# Designing a minibinder for elongation factor 1-beta

The target is elongation factor 1-beta from Halapricum, possibly a single domain of it.

Target sequence: MAVSASTVDVTVTVTLWVPLDASGDLTSGVEAVLADGSDIAEPNVYDIDSVTPRATDIQVTAVVGLAVTVAAEGDGATEAREQVADTFGVMSVDRVRLE

Starting binder, the first reference: SKEALFLEEAEILLEGLKASAEANPEDDHAGIRQRINDTIQAAEVFMRKNGMDPNEGKQKRLLDFLKNLLDEASGLTWKEAAEKFEKFYEELRN

A model of the two together, with the target as the first chain:
């Protein structure tokens, strides 16, 4: 049997950098950062837990629903965490929960 | 105390703006406006997560100041914005 990719729905608590943008809408900024992950789809911010403006960006900790493409075999939560953590702008992933 | 926690957050926001003033091109009015807007959102999130009413006391004074600063942003340099906020913070904590 061939092993294929699958999609898992997860809720993550993630800390990331949002670049200075024109809009001022942090929810959209967080979603845009995560949507740039090649295996991440449908980011939906459920809550923003903290916001820390920094010299050239904004550090945001948010609770986000995501669809993540992972290998069909294996621990989906661990692989989803790795894909989120590898996304440009993500500093850390504090929690991952399969939905 | 909630007042002490609030003043600590206001100081963190001020230091963030000062850091931006040192790191960015001098006459980036769009960036100044964006950072002030980000600062407003950070203050609002902090108040919400800590059970602080944004419509009373020093919380309201901070938000009113920042919204006014946002309205002025197109005529400010980074240094001017940081100096205005620092002056306001000194008044706020006294």
């Amino acid at each position: 049997m061939a092993v294929s990719a699958s999609t898992v729905d997860v809720t993550v608590t993630v800390t990331l950098w949002v670049p200075l943008d024109a809009s001022g809408d942090l929810t959209s900024g967080v979603e845009a950062v995560l949507a740039d992950g090649s295996d991440i789809a449908e980011p939906n911010v459920y809550d923003i837990d903290s916001v820390t403006p920094r010299a050239t960006d904004i550090q945001v900790t948010a609770v986000v629903g995501l669809a993540v493409t992972v290998a069909a075999e294996g621990d989906g939560a661990t692989e989803a965490r790795e894909q989120v953590a590898d996304t440009f702008g993500v500093m850390s992933v504090d929690r991952v929960r399969l939905e | 105390s909630k007042e002490a926690l609030f003043l600590e957050e206001a100081e963190i926001l001020l230091e963030g703006l000062k850091a931006s003033a040192e790191a960015n091109p001098e006459d980036d009015h769009a960036g100044i406006r964006q950072r002030i807007n980000d600062t407003i959102q950070a203050a609002e999130v902090f108040m919400r997560k800590n059970g602080m009413d944004p419509n009373e006391g020093k919380q309201k004074r901070l938000l009113d100041f920042l919204k006014n600063l946002l309205d002025e942003a197109s005529g400010l340099t980074w240094k001017e914005a940081a100096e205005k906020f620092e002056k306001f913070y000194e008044e706020l904590r006294n």

All structures and outcomes here are computed predictions, with no measurements of binding behind them.

## Around the target's P53 and neighboring loops

What does R35Q, in the binder's second helix, do to the complex?

It is predicted to destabilize it severely. Binder R35 rests against target P53 and hydrogen-bonds to the backbone of target R54 and D57. Glutamine may be too short to do likewise, though the mutant cannot be placed reliably.

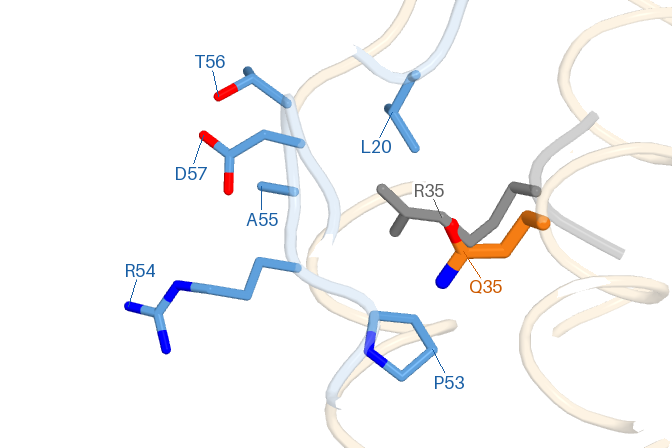
R35Q near target P53, R54 and D57, with the old side chain gray, the new one orange and target residues blue. Here and below, any dashes link polar atoms that lie close in one sampled model; the text follows the consensus of the predictions, so the two can differ.

How does N37K, in the same helix, compare?

Predicted binding is essentially unchanged, and the reference stays. Neither side chain touches the target consistently. Binder R35 loses its bond to target D57, at no apparent cost.

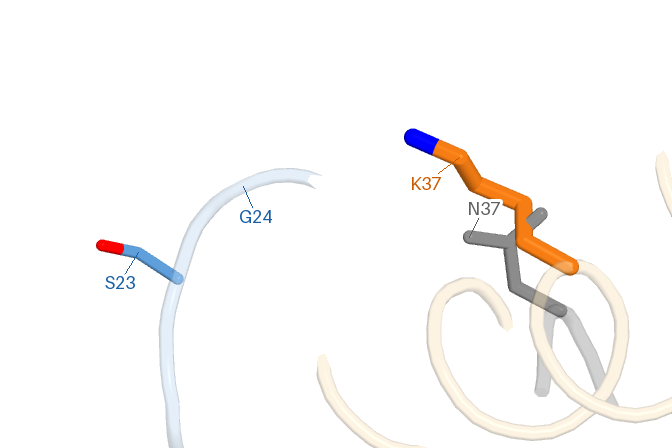
N37K with target S23 and G24.

What happens when S20E/R35D puts an acid on each of the first two helices?

This mutant is predicted to bind far worse and has no dependable pose. In the reference, binder S20 and R35 hydrogen-bond to the backbone along target R54 to D57. Carboxylates cannot donate hydrogen bonds, a possible cause, but neither mutation is tested alone.

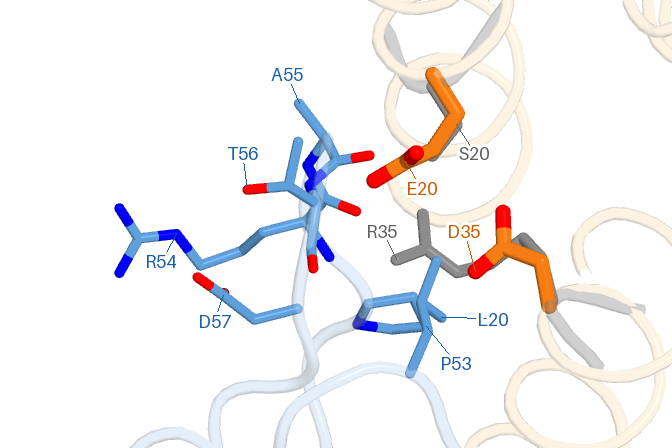
S20E/R35D laid onto the reference pose, near target R54, A55 and D57.

How does L13N/K49Y fare?

It is far inferior by the score, and its placement is uncertain. It removes both the first-helix leucine that covers target P53 and the second-helix lysine that pairs with target D47 and D49. Either loss could matter.

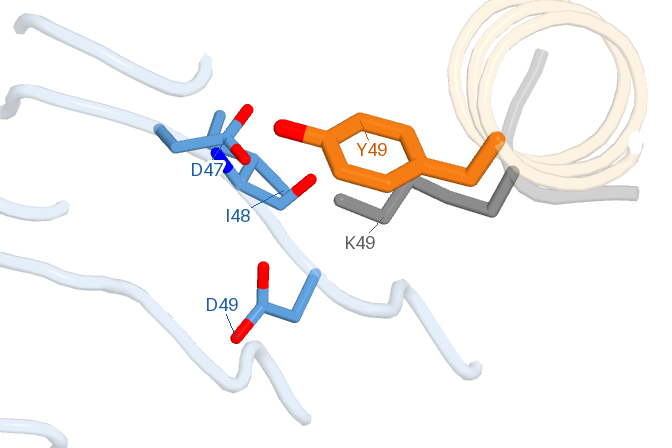
K49Y from the double mutant, laid onto the reference pose beside target D47, I48 and D49.

## The second helix and its surroundings

What follows from D38F, midway along the second helix?

It is predicted to stabilize the complex and becomes the reference. Binder D38 touches only target I58, whereas F38 also reaches target L20, D25 and L26. A ring probably suits this largely hydrophobic patch better than a charge. Binder Q34 gains a bond to the target's A22 backbone, although binder R35 and A42 lose target P53, and R35 loses its bond to target D57.

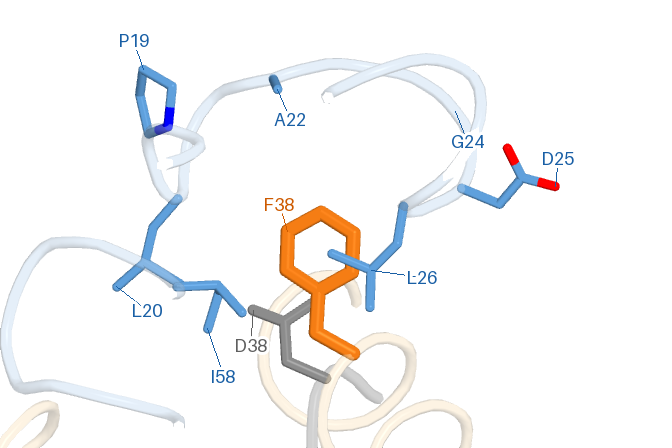
D38F among target L20, D25, L26 and I58.

Does the added carbon of V45L matter?

Yes, the mutant is predicted to bind much worse. Binder V45 lies against target I48 and V51. Leucine keeps these and adds target S50, but binder R48 loses its bond to the target's I48 backbone. The extra bulk may hold the helix away from this strand.

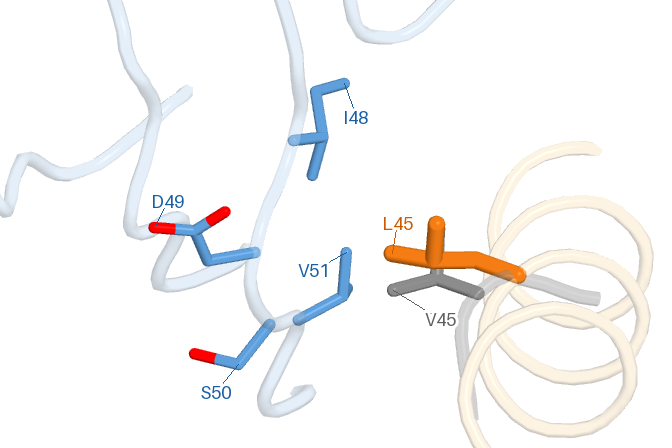
V45L against target I48, S50 and V51.

And A42L, one turn earlier?

Strong destabilization is predicted. Leucine extends alanine's contact with target V51 to P53 and I58. Meanwhile binder V45 loses target V51, and binder I12 replaces L13 against target P53. The larger side chain seems to fit only by shifting its neighbors.

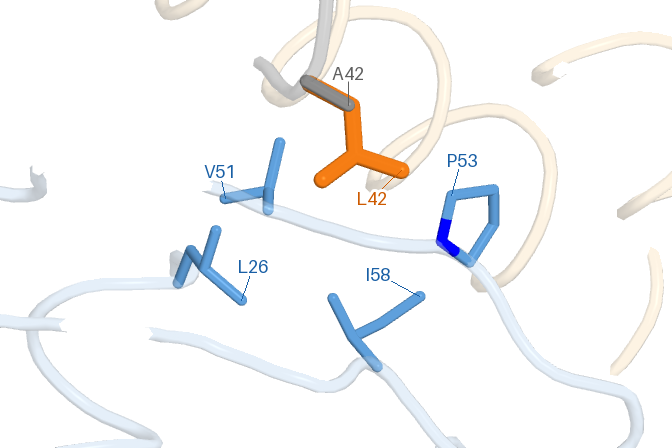
A42L near target V51, P53 and I58.

What comes of an aromatic ring at binder position 35, R35Y?

This mutant is superior by the score and is carried forward. Tyrosine preserves arginine's contact with target L20 and its bond to the R54 backbone, while also lying against target P53 and R54. Its flat ring and hydroxyl plausibly combine packing with hydrogen bonding. Binder A42 regains target P53 and binder S20 settles against target A55, though binder F38 loses target D25.

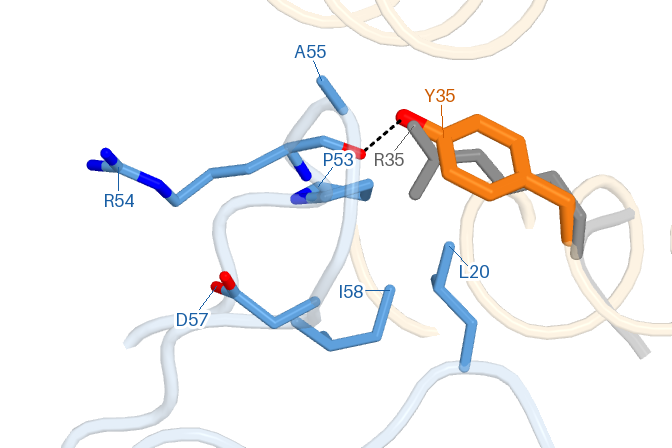
R35Y with target L20, P53 and R54.

How does the first helix take L13P?

The mutant is predicted to bind worse. Proline still touches target P53, but binder A19 loses target A55 and binder Y35 loses its bond to target R54, even as binder F38 regains target D25. Proline lacks a backbone NH and may distort the helix.

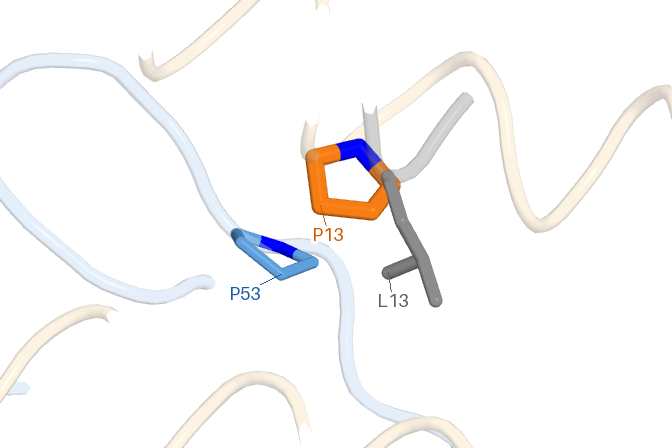
L13P beside target P53.

What is the effect of T39F/A42I?

The pair is far inferior by the score. Binder T39 only grazes target P53, whereas F39 presses against it, and binder I42 adds target I58. Binder I12 also reaches target P53, but binder V45 loses target V51 and binder R48 its bond to target I48. The resemblance to A42L suggests crowding, though either mutation could contribute.

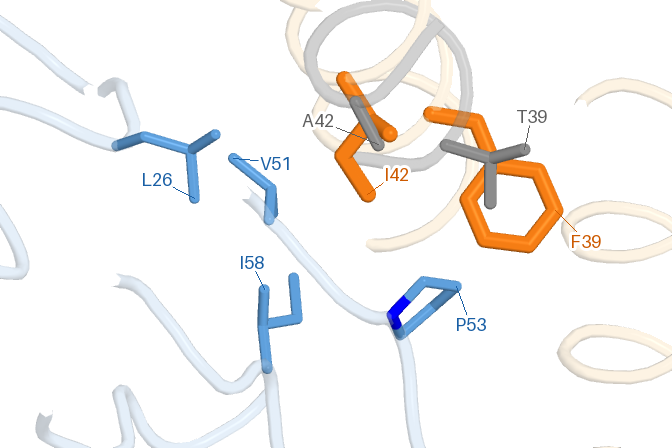
T39F/A42I near target V51, P53 and I58.

What if Q41G removes a side chain from the second helix?

That is predicted to destabilize the complex. Binder Q41 touches target L26 and hydrogen-bonds to its backbone. Glycine does neither and may also loosen the helix. New contacts from binder F38 to target V18 and D25 apparently do not compensate.

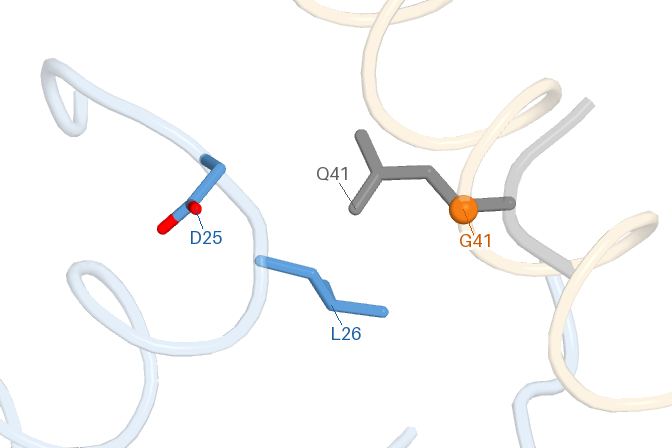
Q41G beside target D25 and L26.

What if the mutation is Q41E instead?

The mutant is predicted to bind better and takes over as the reference. Glutamate keeps the packing and backbone bond at target L26 and also touches target D25. A carboxylate may accept a stronger hydrogen bond from a backbone NH, despite the nearby acid.

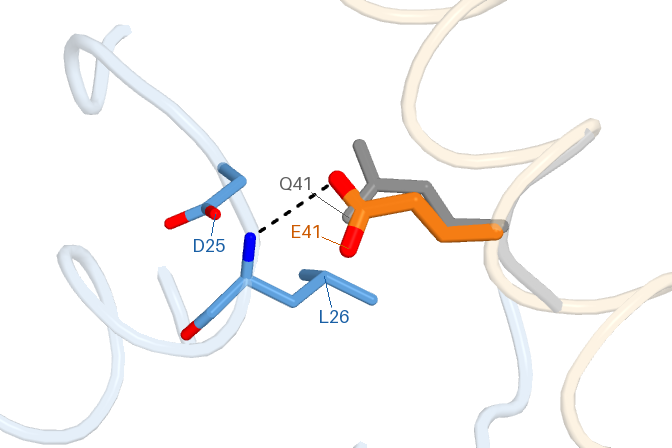
Q41E beside target D25 and L26.

## From the target's V51 strand to its loops

How does E9L, in the first helix, turn out?

By the score, it is far inferior. Binder E9 merely brushes target V51, and leucine makes no lasting contact. The contacts do not explain this result.

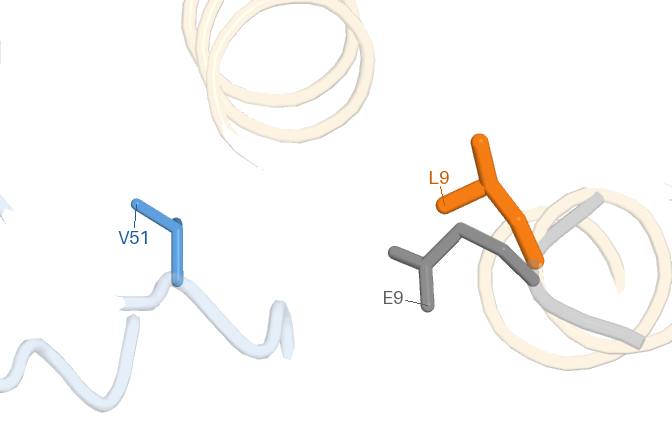
E9L near target V51.

What does exchanging a ring for a branched chain, Y35I, do?

Much worse binding is predicted. In the current reference, binder Y35 touches target L20, P53 and I58 and bonds to the R54 backbone. Isoleucine retains only target L20, and binder S20 stops packing against target A55. Together with the other mutants here, this suggests a need for reach and a hydrogen-bonding tip, which arginine and tyrosine share.

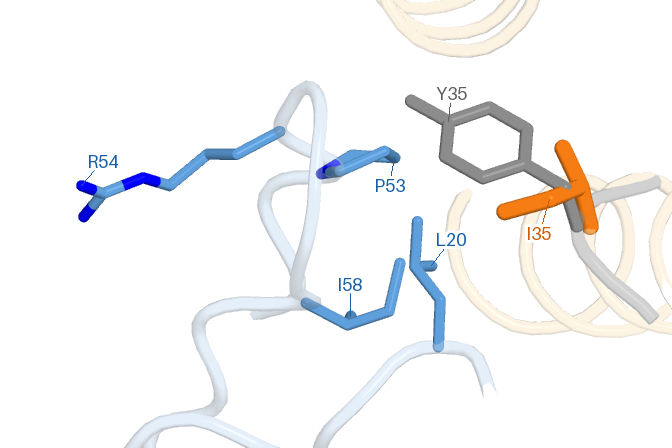
Y35I with target L20, P53, R54 and I58.

Where does A19S/R48M stand against the reference?

It is predicted to destabilize the complex greatly. Binder S19 touches target A55 just as alanine does. Binder M48, however, gives up the salt bridge to target D47 and the backbone bond to target I48. That loss is the likelier cause, but it is not isolated.

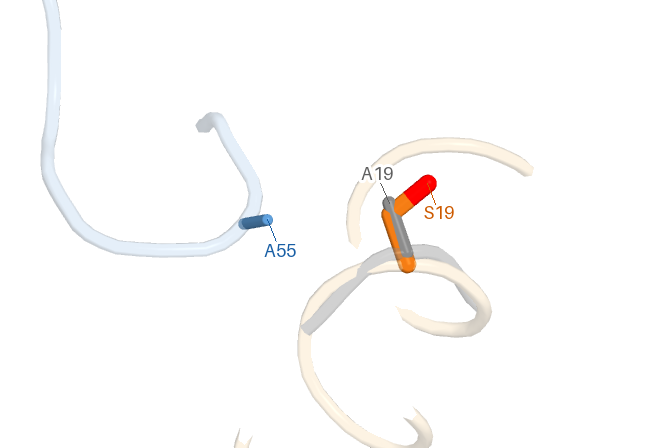
A19S from the double mutant, beside target A55.

What about A23L/Q34F?

This mutant is also predicted to bind far worse. Binder L23 turns a glancing contact with target A55 into a steady one. Binder F34 only skims target L20, forfeiting glutamine's bonds to the backbone of target A22 and G24, and binder Y35 loses target I58. The target's A22 loop may prefer a polar partner, though the mutations' effects cannot be separated.

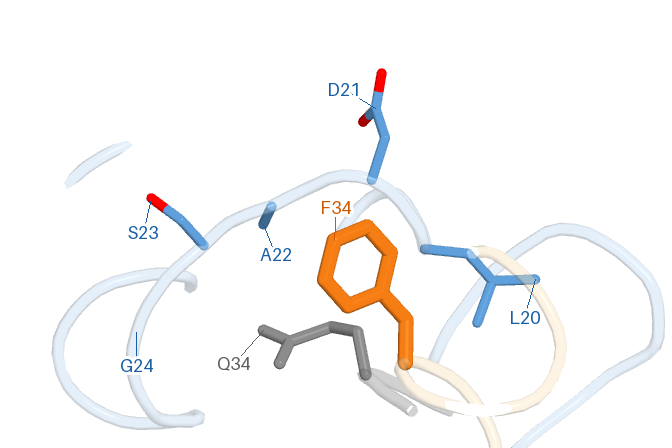
Q34F from the double mutant, near target L20, A22 and G24.

What does K49M do at the far end of the second helix?

It is predicted to destabilize the complex sharply. Methionine still lies against target D49 but cannot form lysine's salt bridges with target D47 and D49. Since the side chains are similar in size, charge appears to be what matters.

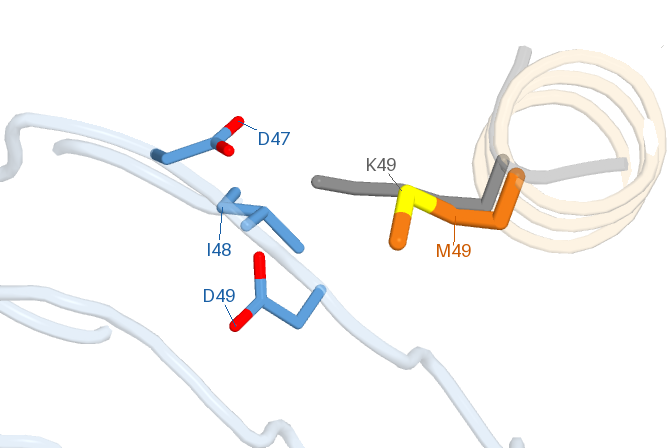
K49M beside target D47, I48 and D49.

How does S20A/G31I compare?

It is superior by the score and becomes the reference. Binder A20 stays against target A55, without serine's hydrogen bond. Binder I31 reaches target L20 and D21, where glycine has no lasting contact. Added packing and greater helix propensity may both help, but neither mutation can be credited alone.

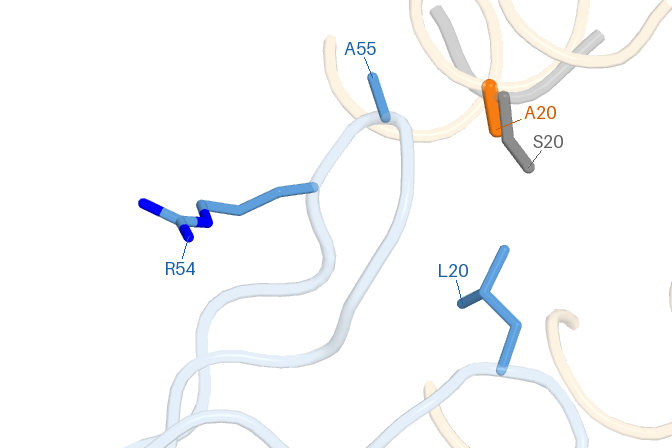
S20A from the double mutant, near target L20, R54 and A55.

## The whole interface

The best design carries S20A/G31I/R35Y/D38F/Q41E. It is predicted to bind far better than the starting binder, and its interface is modelled with confidence.

Final sequence: SKEALFLEEAEILLEGLKAAAEANPEDDHAIIRQYINFTIEAAEVFMRKNGMDPNEGKQKRLLDFLKNLLDEASGLTWKEAAEKFEKFYEELRN

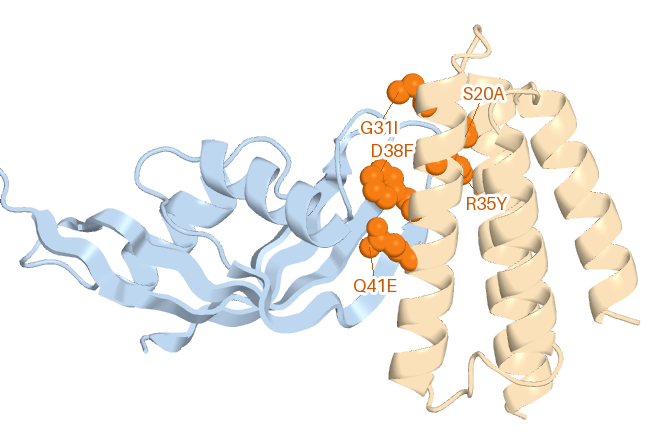
The final complex, with the target pale blue, the binder pale orange and side chains that differ from the start as orange spheres.

The predictions favor an interface carried mainly by the binder's second helix, with aromatics over the target's L20, L26, P53 and I58: phenylalanine at binder position 38, and tyrosine at 35, where it also bonds to target backbone. Small side chains, binder A42 and V45, suit the strand around target V51.

Around this core, they favor binder Q34 and E41 as partners for the backbone between target A22 and L26, and positive charge opposite target D47 and D49, from binder K49 and probably R48. In the first helix, L13 covers target P53 and alanines meet target A55, whose backbone bonds to binder N24. Binder A20 and I31 are supported only as a pair.

They disfavor extra bulk at binder positions 42 and 45, shorter side chains at 35, loss of charge at 49, proline at 13 and glycine at 41. Leucine at 9 is also disfavored, although that position scarcely meets the target.